The target is Prp, the ribosomal processing cysteine protease from Bacillota.

Target sequence: MVKVSISKHHKDIQNIDIKGHAFGGDPGQDLVCAGISTTVFGMLNALDELFPEHCDLTLKDNQIGIYVNHSNDSIQLMLKTLLIQLKTVQEYYPDKIKFTRKEV

Starting nanobody: DVQLVESGGGLVQPGGSLRLSCAASGFTSSIFAMGWFRQAPGKEREFIGAILTVTGKTFYAVSVKGRFTISRDNSKNTLYLQMNSLRPEDTAVYYCAAEATDASTGDGETYWGQGTLVTVSS

This is the structural model for those sequences.
């Protein structure tokens, strides 16, 4: 089960936290199932290339994080795109991913 | 076939240095990230650090930050781990991992090497 937590500040996405095994293939962890890992790592590379130093990126054994330090319309569009892609995966694999939301 | 092969493990004294290599071969699609993990006897696998392959941005576990450096040679498709100021608690089997697209399915897949033993002992 991959758990996606979204935090917003003044309607902008401020943080996306993805819990599950960051590198799949570990027994009992399923982060890579159905293309989730490719989608998330693709976004990490895109944010780092197109908007360096605008986000704090976290990559740990069971956690990937995107914290927005310097928001703009392009970054918000990219993060919304990521969430739509993950919801698309959830539609085909509803037992593999869950979303939660909180206002910060 | 897709393979990750680690090398460079061995016996080293405390305070010493060692450089591990991970040669990646047989990938027909892009590798998005690579990482190093270790497993000491009787313990669970521990994340050491990772690199994003497009940009080269690196990430490290707190336990190794400042002592270990990850780098990658794109022309040789080889991942490196430079380990400095080694301690006895760094003794473990070190594993390379790669996150890539499976060419046959288009899905993300994690590939693992077989590991290389590092022993830090006087």
């Amino acid at each position: 089960m991959v758990k996606v937590s979204i935090s917003k500040h003044h309607k902008d996405i401020q943080n996306i936290d993805i819990k599950g095994h960051a590198f799949g293939g570990d027994p009992g962890q399923d982060l890579v199932c159905a293309g989730i890992s490719t989608t998330v790592f693709g976004m990490l590379n895109a944010l780092d290339e197109l908007f360096p130093e605008h986000c704090d990126l976290t990559l740990k054994d069971n956690q990937i994080g995107i914290y927005v330090n310097h928001s703009n319309d392009s970054i918000q569009l990219m993060l919304k795109t990521l969430l739509i892609q993950l919801k698309t995966v959830q539609e085909y694999y509803p037992d593999k991913i869950k979303f939660t939301r909180k206002e910060v | 076939d897709v393979q990750l092969v680690e090398s460079g493990g061995g016996l080293v004294q405390p305070g010493g240095s060692l450089r591990l290599s991970c040669a990646a071969s047989g990938f027909t699609s892009s590798i998005f990230a690579m990482g190093w993990f270790r497993q000491a006897p009787g313990k669970e696998r521990e994340f050491i650090g990772a690199i994003l392959t497009v940009t080269g941005k690196t990430f490290y576990a707190v336990s190794v930050k400042g002592r270990f450096t990850i780098s990658r040679d794109n022309s040789k498709n080889t991942l490196y781990l430079q380990m400095n100021s080694l301690r006895p608690e760094d003794t473990a089997v070190y594993y390379c991992a790669a996150e890539a697209t499976d060419a046959s399915t288009g899905d993300g897949e994690t590939y693992w090497g077989q590991g290389t033993l590092v022993t830090v002992s006087s």

None of these binders has been made or assayed, so all structures and binding effects are predictions.

Round 1 combines T55I in the nanobody's CDR2 with D107G in CDR3. The starting design, our first reference, cannot be placed reliably on Prp, so neither old residue has assignable contacts. The pair scores below the reference and is dropped. Its placement is also uncertain, leaving no structural basis for blaming either substitution.

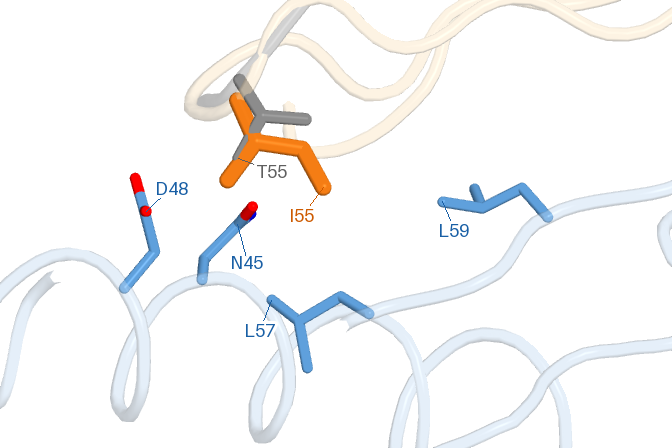
T55I near target Asn45, Asp48, Leu57 and Leu59, with the old binder laid onto the new pose (old side chain gray, new orange, target residues blue). Here and below, any dashes link polar atoms that lie close in one sampled model; some don't hold up in repeat predictions, and the text doesn't count them.

Round 2 tries D107Y alone, exchanging the same aspartate for a large aromatic residue. The predicted effect is about neutral, and the reference stays. There is still no dependable binding mode to interpret.

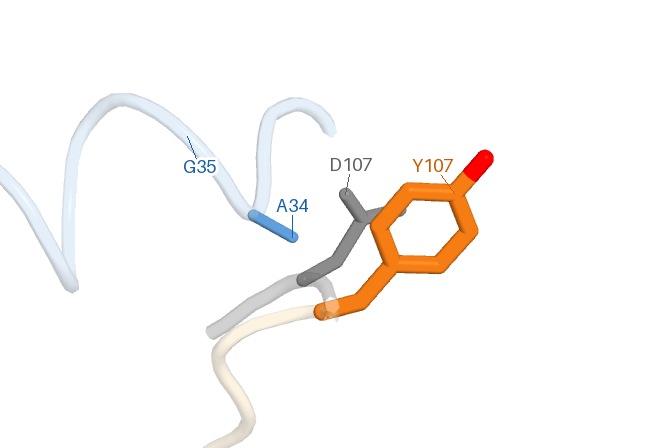
D107Y beside target Ala34 and Gly35.

Round 3 makes G35E in CDR1, putting an acidic side chain on a glycine with no known partners. It scores roughly level with the reference and is not kept. With the docking still unresolved, this says little about what the position tolerates in a formed interface.

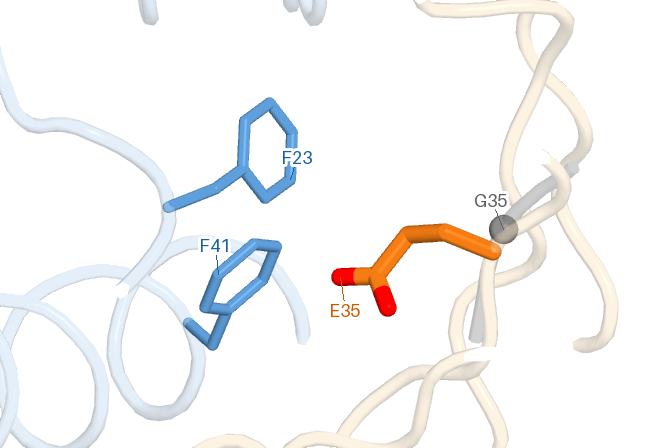
G35E with target Phe23 and Phe41.

Round 4 introduces E99H in CDR3, replacing a glutamate whose contacts are likewise undefined. This is predicted to stabilize the complex and becomes the reference. The nanobody now adopts a credible pose, in which His99 lies against target Phe23, Ala34, Thr38 and Phe41 and hydrogen-bonds to Thr38, including its backbone. Burying a carboxylate in such a largely nonpolar patch would probably be costly, whereas a neutral imidazole can sit among aromatic rings and still make hydrogen bonds.

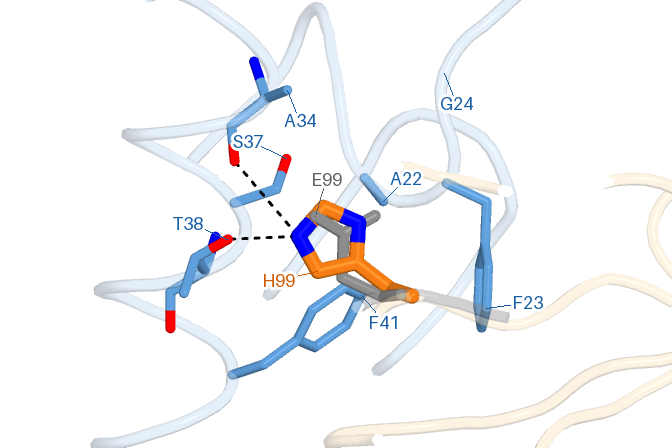
E99H among target Phe23, Ala34, Ser37, Thr38 and Phe41.

Round 5 pairs F32V in CDR1 with L52P in CDR2. Binder Phe32 rests on target Thr38 and Phe41, with a hydrogen bond from its backbone to Asn45, while binder Leu52 contacts target Leu44 and Asn45. The variant scores far below the reference and loses its defined pose. Valine offers less surface and proline may distort CDR2, but their effects cannot be separated here.

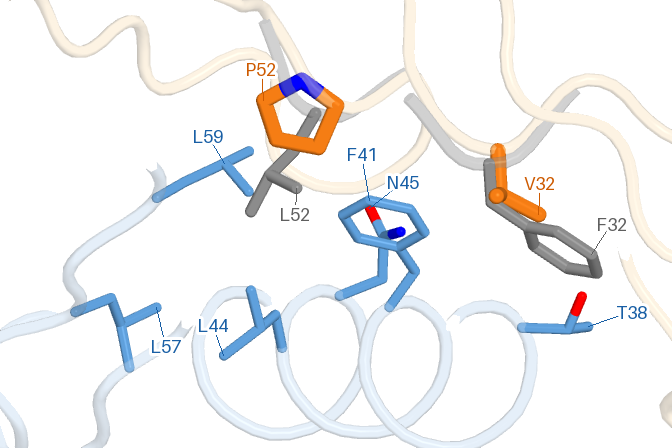
F32V and L52P laid onto the earlier pose, near target Thr38, Phe41, Leu44 and Asn45.

Round 6 tests K57L in CDR2, where the lysine lies along target Asp48 and Leu57. The substitution is expected to reduce affinity, so the lysine stays. The variant has no trustworthy placement. Lysine plausibly suits this mixed surface because its methylenes can meet the target leucine while its charge complements the aspartate, although no salt bridge is assigned.

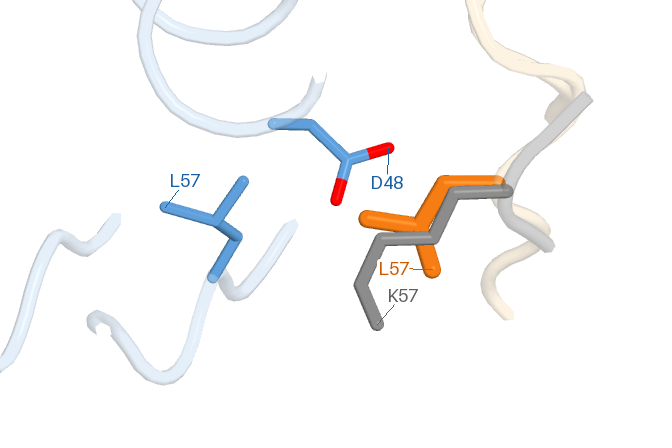
K57L next to target Asp48 and Leu57.

Round 7 replaces that same lysine, the neighbor of target Asp48 and Leu57, through K57V. The predicted effect is strongly negative, and again the pose becomes uncertain. Valine lacks the charge just as leucine does, and its shorter, beta-branched shape may account for the larger penalty.

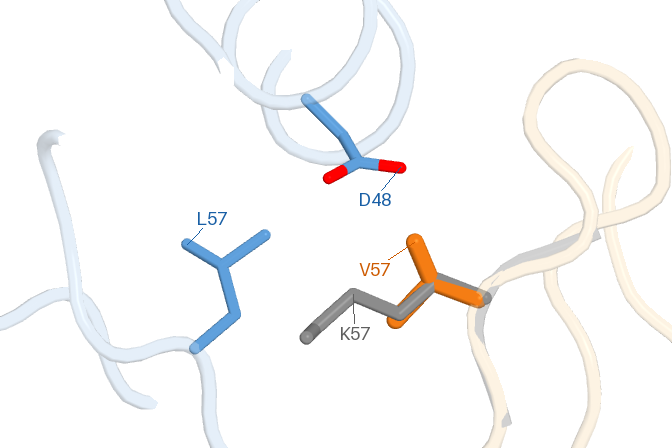
K57V laid onto the earlier pose, beside target Asp48 and Leu57.

Round 8 makes L52F, enlarging the binder leucine that touches target Leu44 and Asn45. It is predicted to destabilize the complex severely and is discarded. No reliable contacts remain to inspect, but a rigid ring may not fit the space that leucine occupies on this target helix.

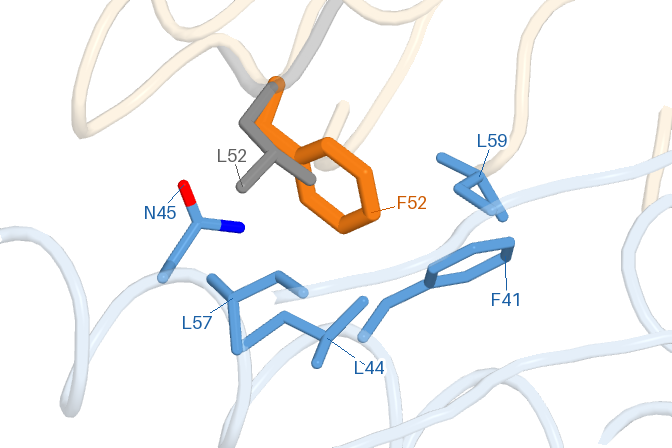
L52F laid onto the earlier pose, near target Phe41, Leu44, Asn45 and Leu59.

Round 9 brings T28I and F32L together in CDR1. Thr28 has no consistent contact with Prp, while Phe32 touches target Thr38 and Phe41 and bonds through its backbone to Asn45. The pair scores above the reference, and both substitutions carry forward. Ile28 finds no steady partner either, and Leu32 preserves the phenylalanine's contacts. A smaller, more flexible side chain might settle more easily against Phe41, but the contacts neither explain the gain nor show which substitution supplies it.

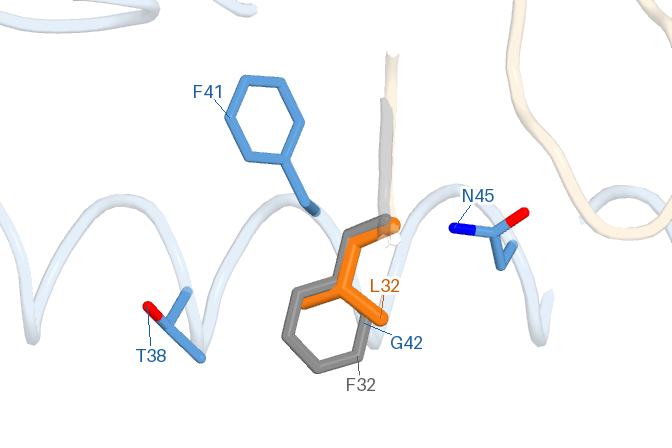
F32L with target Thr38, Phe41, Gly42 and Asn45.

Round 10 tries V54H in CDR2. The valine touches target Asn45 and Glu49, and its backbone hydrogen-bonds to Asn45. Here the predicted effect is negative, so Val54 remains. His54 keeps both interactions with Asn45 but loses Glu49, while binder His99 regains contact with target Phe23. The compact valine seems to fit the helix surface better than a polar ring.

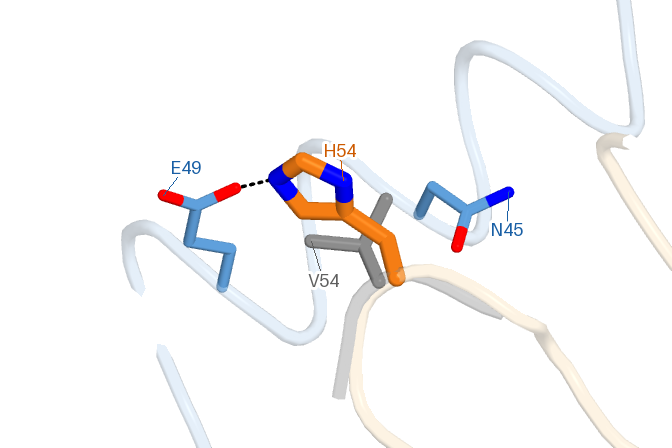
V54H beside target Asn45 and Glu49.

Round 11 returns to binder Gly35, which now only grazes target Phe23, with G35H. This is expected to reduce affinity sharply and is rejected. His35 reaches target Phe23 and Phe41, but binder Ala33 and Ala50 lose Phe23, and His99 loses target Ala34. The glycine probably leaves room for Phe23, so filling that space gains local contacts at the expense of the surrounding fit. The earlier glutamate may have seemed harmless only because there was no settled interface to disturb.

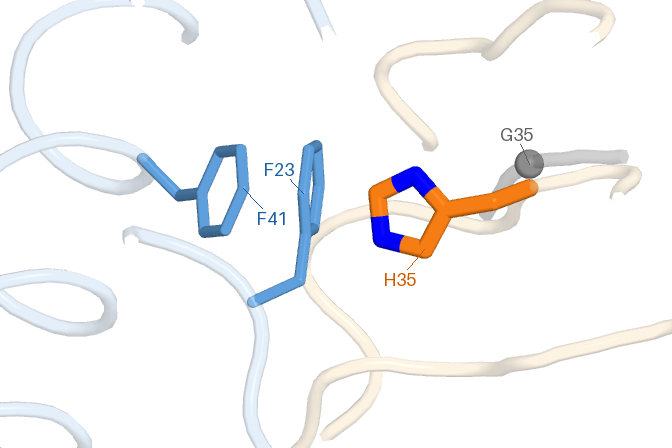
G35H with target Phe23 and Phe41.

Round 12 makes L52V, shortening the binder side chain that meets target Leu44 and Asn45. The design scores far below the reference, and its docking becomes unreliable. Since both a larger and a smaller hydrophobic residue fare badly on their own, the position appears to need leucine's particular reach and shape.

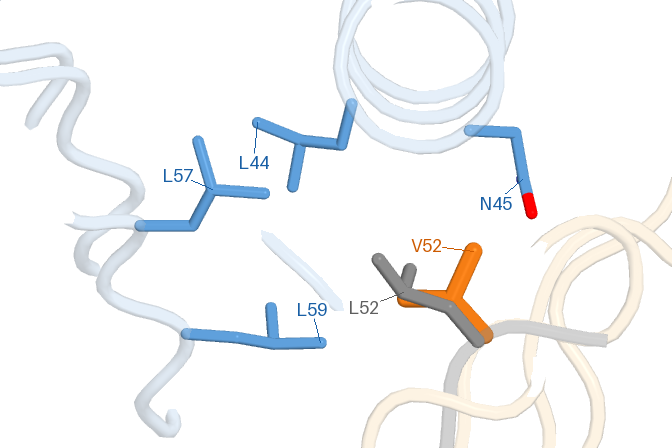
L52V laid onto the earlier pose, near target Leu44, Asn45, Leu57 and Leu59.

Round 13 introduces G108A in CDR3, where the glycine makes only glancing contact with target Ala34 and Thr38. The substitution is expected to enhance affinity and gives a new reference. Ala108 forms a main-chain hydrogen bond with the backbone of target Val32, and the interface shifts. Binder Leu32 gains target Ser37 while giving up Thr38 and its bond to Asn45. Binder Leu52 and Thr55 gain target Phe41 and Asn45, respectively, and binder Ala33 loses Phe23. Glycine could make the same backbone bond, so the methyl group likely helps by restricting the loop to a suitable conformation.

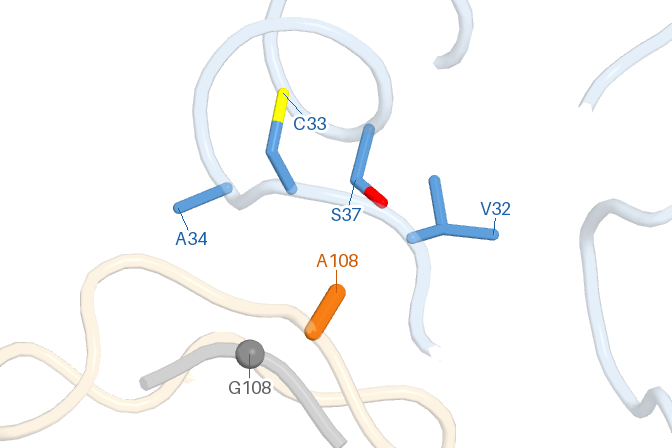
G108A near target Val32, Cys33, Ala34 and Ser37, with the old binder laid onto the new pose.

Round 14 combines the reversion L32F with A97L in CDR3. Binder Leu32 sits against target Ser37 and Phe41, and binder Ala97 against target Phe23. Together they are predicted to destabilize the complex greatly, and neither is kept. The pose is no longer well defined. Phe32 was compatible with docking earlier, which makes crowding of Phe23 by Leu97 a reasonable suspicion, but A97L is not tested alone.

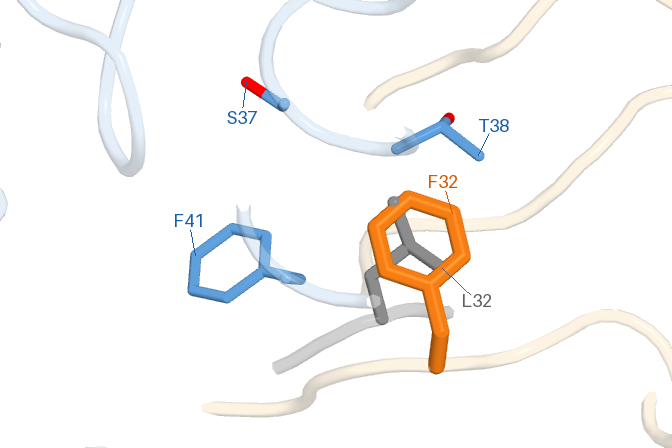
L32F with target Ser37, Thr38 and Phe41.

Round 15 reverses a charge in CDR3 with E109R, at a glutamate that contacts target Leu31. The predicted effect is positive, and the arginine joins the reference. Arg109 also touches Leu31, so the contacts alone offer no explanation. Electrostatics may contribute, since the neighboring target residue, Asp30, is acidic.

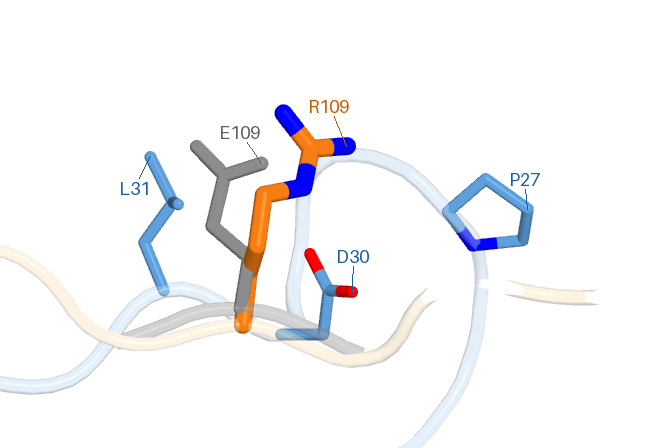
E109R near target Pro27, Asp30 and Leu31.

Round 16 exchanges that arginine, resting on target Leu31, through R109K. The two designs score about the same, and Arg109 stays. Lysine retains the Leu31 contact, which suggests that a long cationic side chain, or simply the absence of the acid, matters more than the guanidinium group.

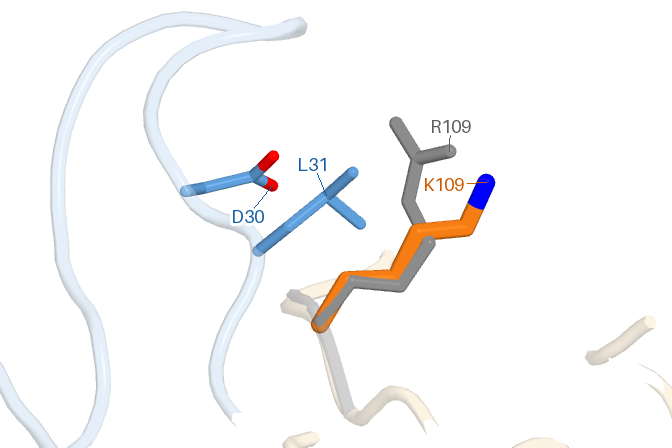
R109K beside target Asp30 and Leu31.

The best design is the one from round 15, carrying T28I, F32L, E99H, G108A and E109R. It scores far above the starting nanobody, and its interface is modelled with confidence.

Final sequence: DVQLVESGGGLVQPGGSLRLSCAASGFISSILAMGWFRQAPGKEREFIGAILTVTGKTFYAVSVKGRFTISRDNSKNTLYLQMNSLRPEDTAVYYCAAHATDASTGDARTYWGQGTLVTVSS

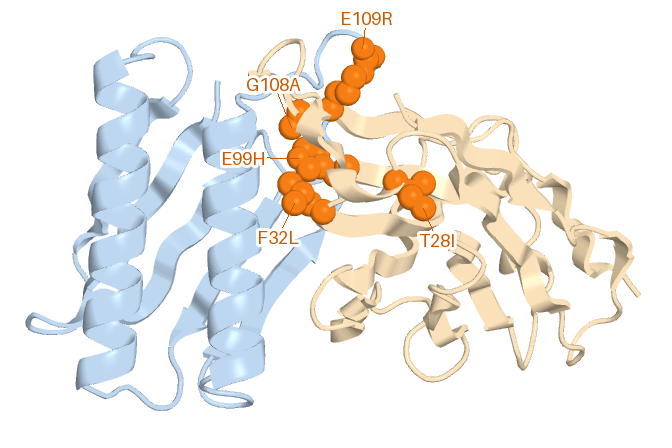
The whole final complex, with Prp pale blue, the nanobody pale orange and side chains that differ from the start as orange spheres.

The predictions favor a binder that makes room for target Phe23 and covers Phe41. Binder Ala50, Ala97, Thr110 and the framework residues Phe37 and Phe47 surround Phe23, while binder Leu32, Ala33 and Leu52 meet Phe41. His99 touches both rings and, in the final model, hydrogen-bonds to target Ser37 and the backbone of Ala22. This core favors histidine over glutamate at binder position 99, leucine at 52, glycine at 35 and probably a small residue at 97.

Around the core, the models favor compact Val54 against target Asn45 and long, charged Lys57 beside target Asp48, which also accepts a hydrogen bond from binder Thr55. Binder Phe59 covers the target strand from Leu57 to Leu59. In CDR3, Gly106, Ala108 and Thr110 use their backbones to bond with target Ala34, Val32 and Asp30, respectively, and either arginine or lysine suits position 109. The changes to avoid, by these predictions, are added bulk around target Phe23, resizing binder Leu52, histidine at 54 and a purely aliphatic replacement for Lys57.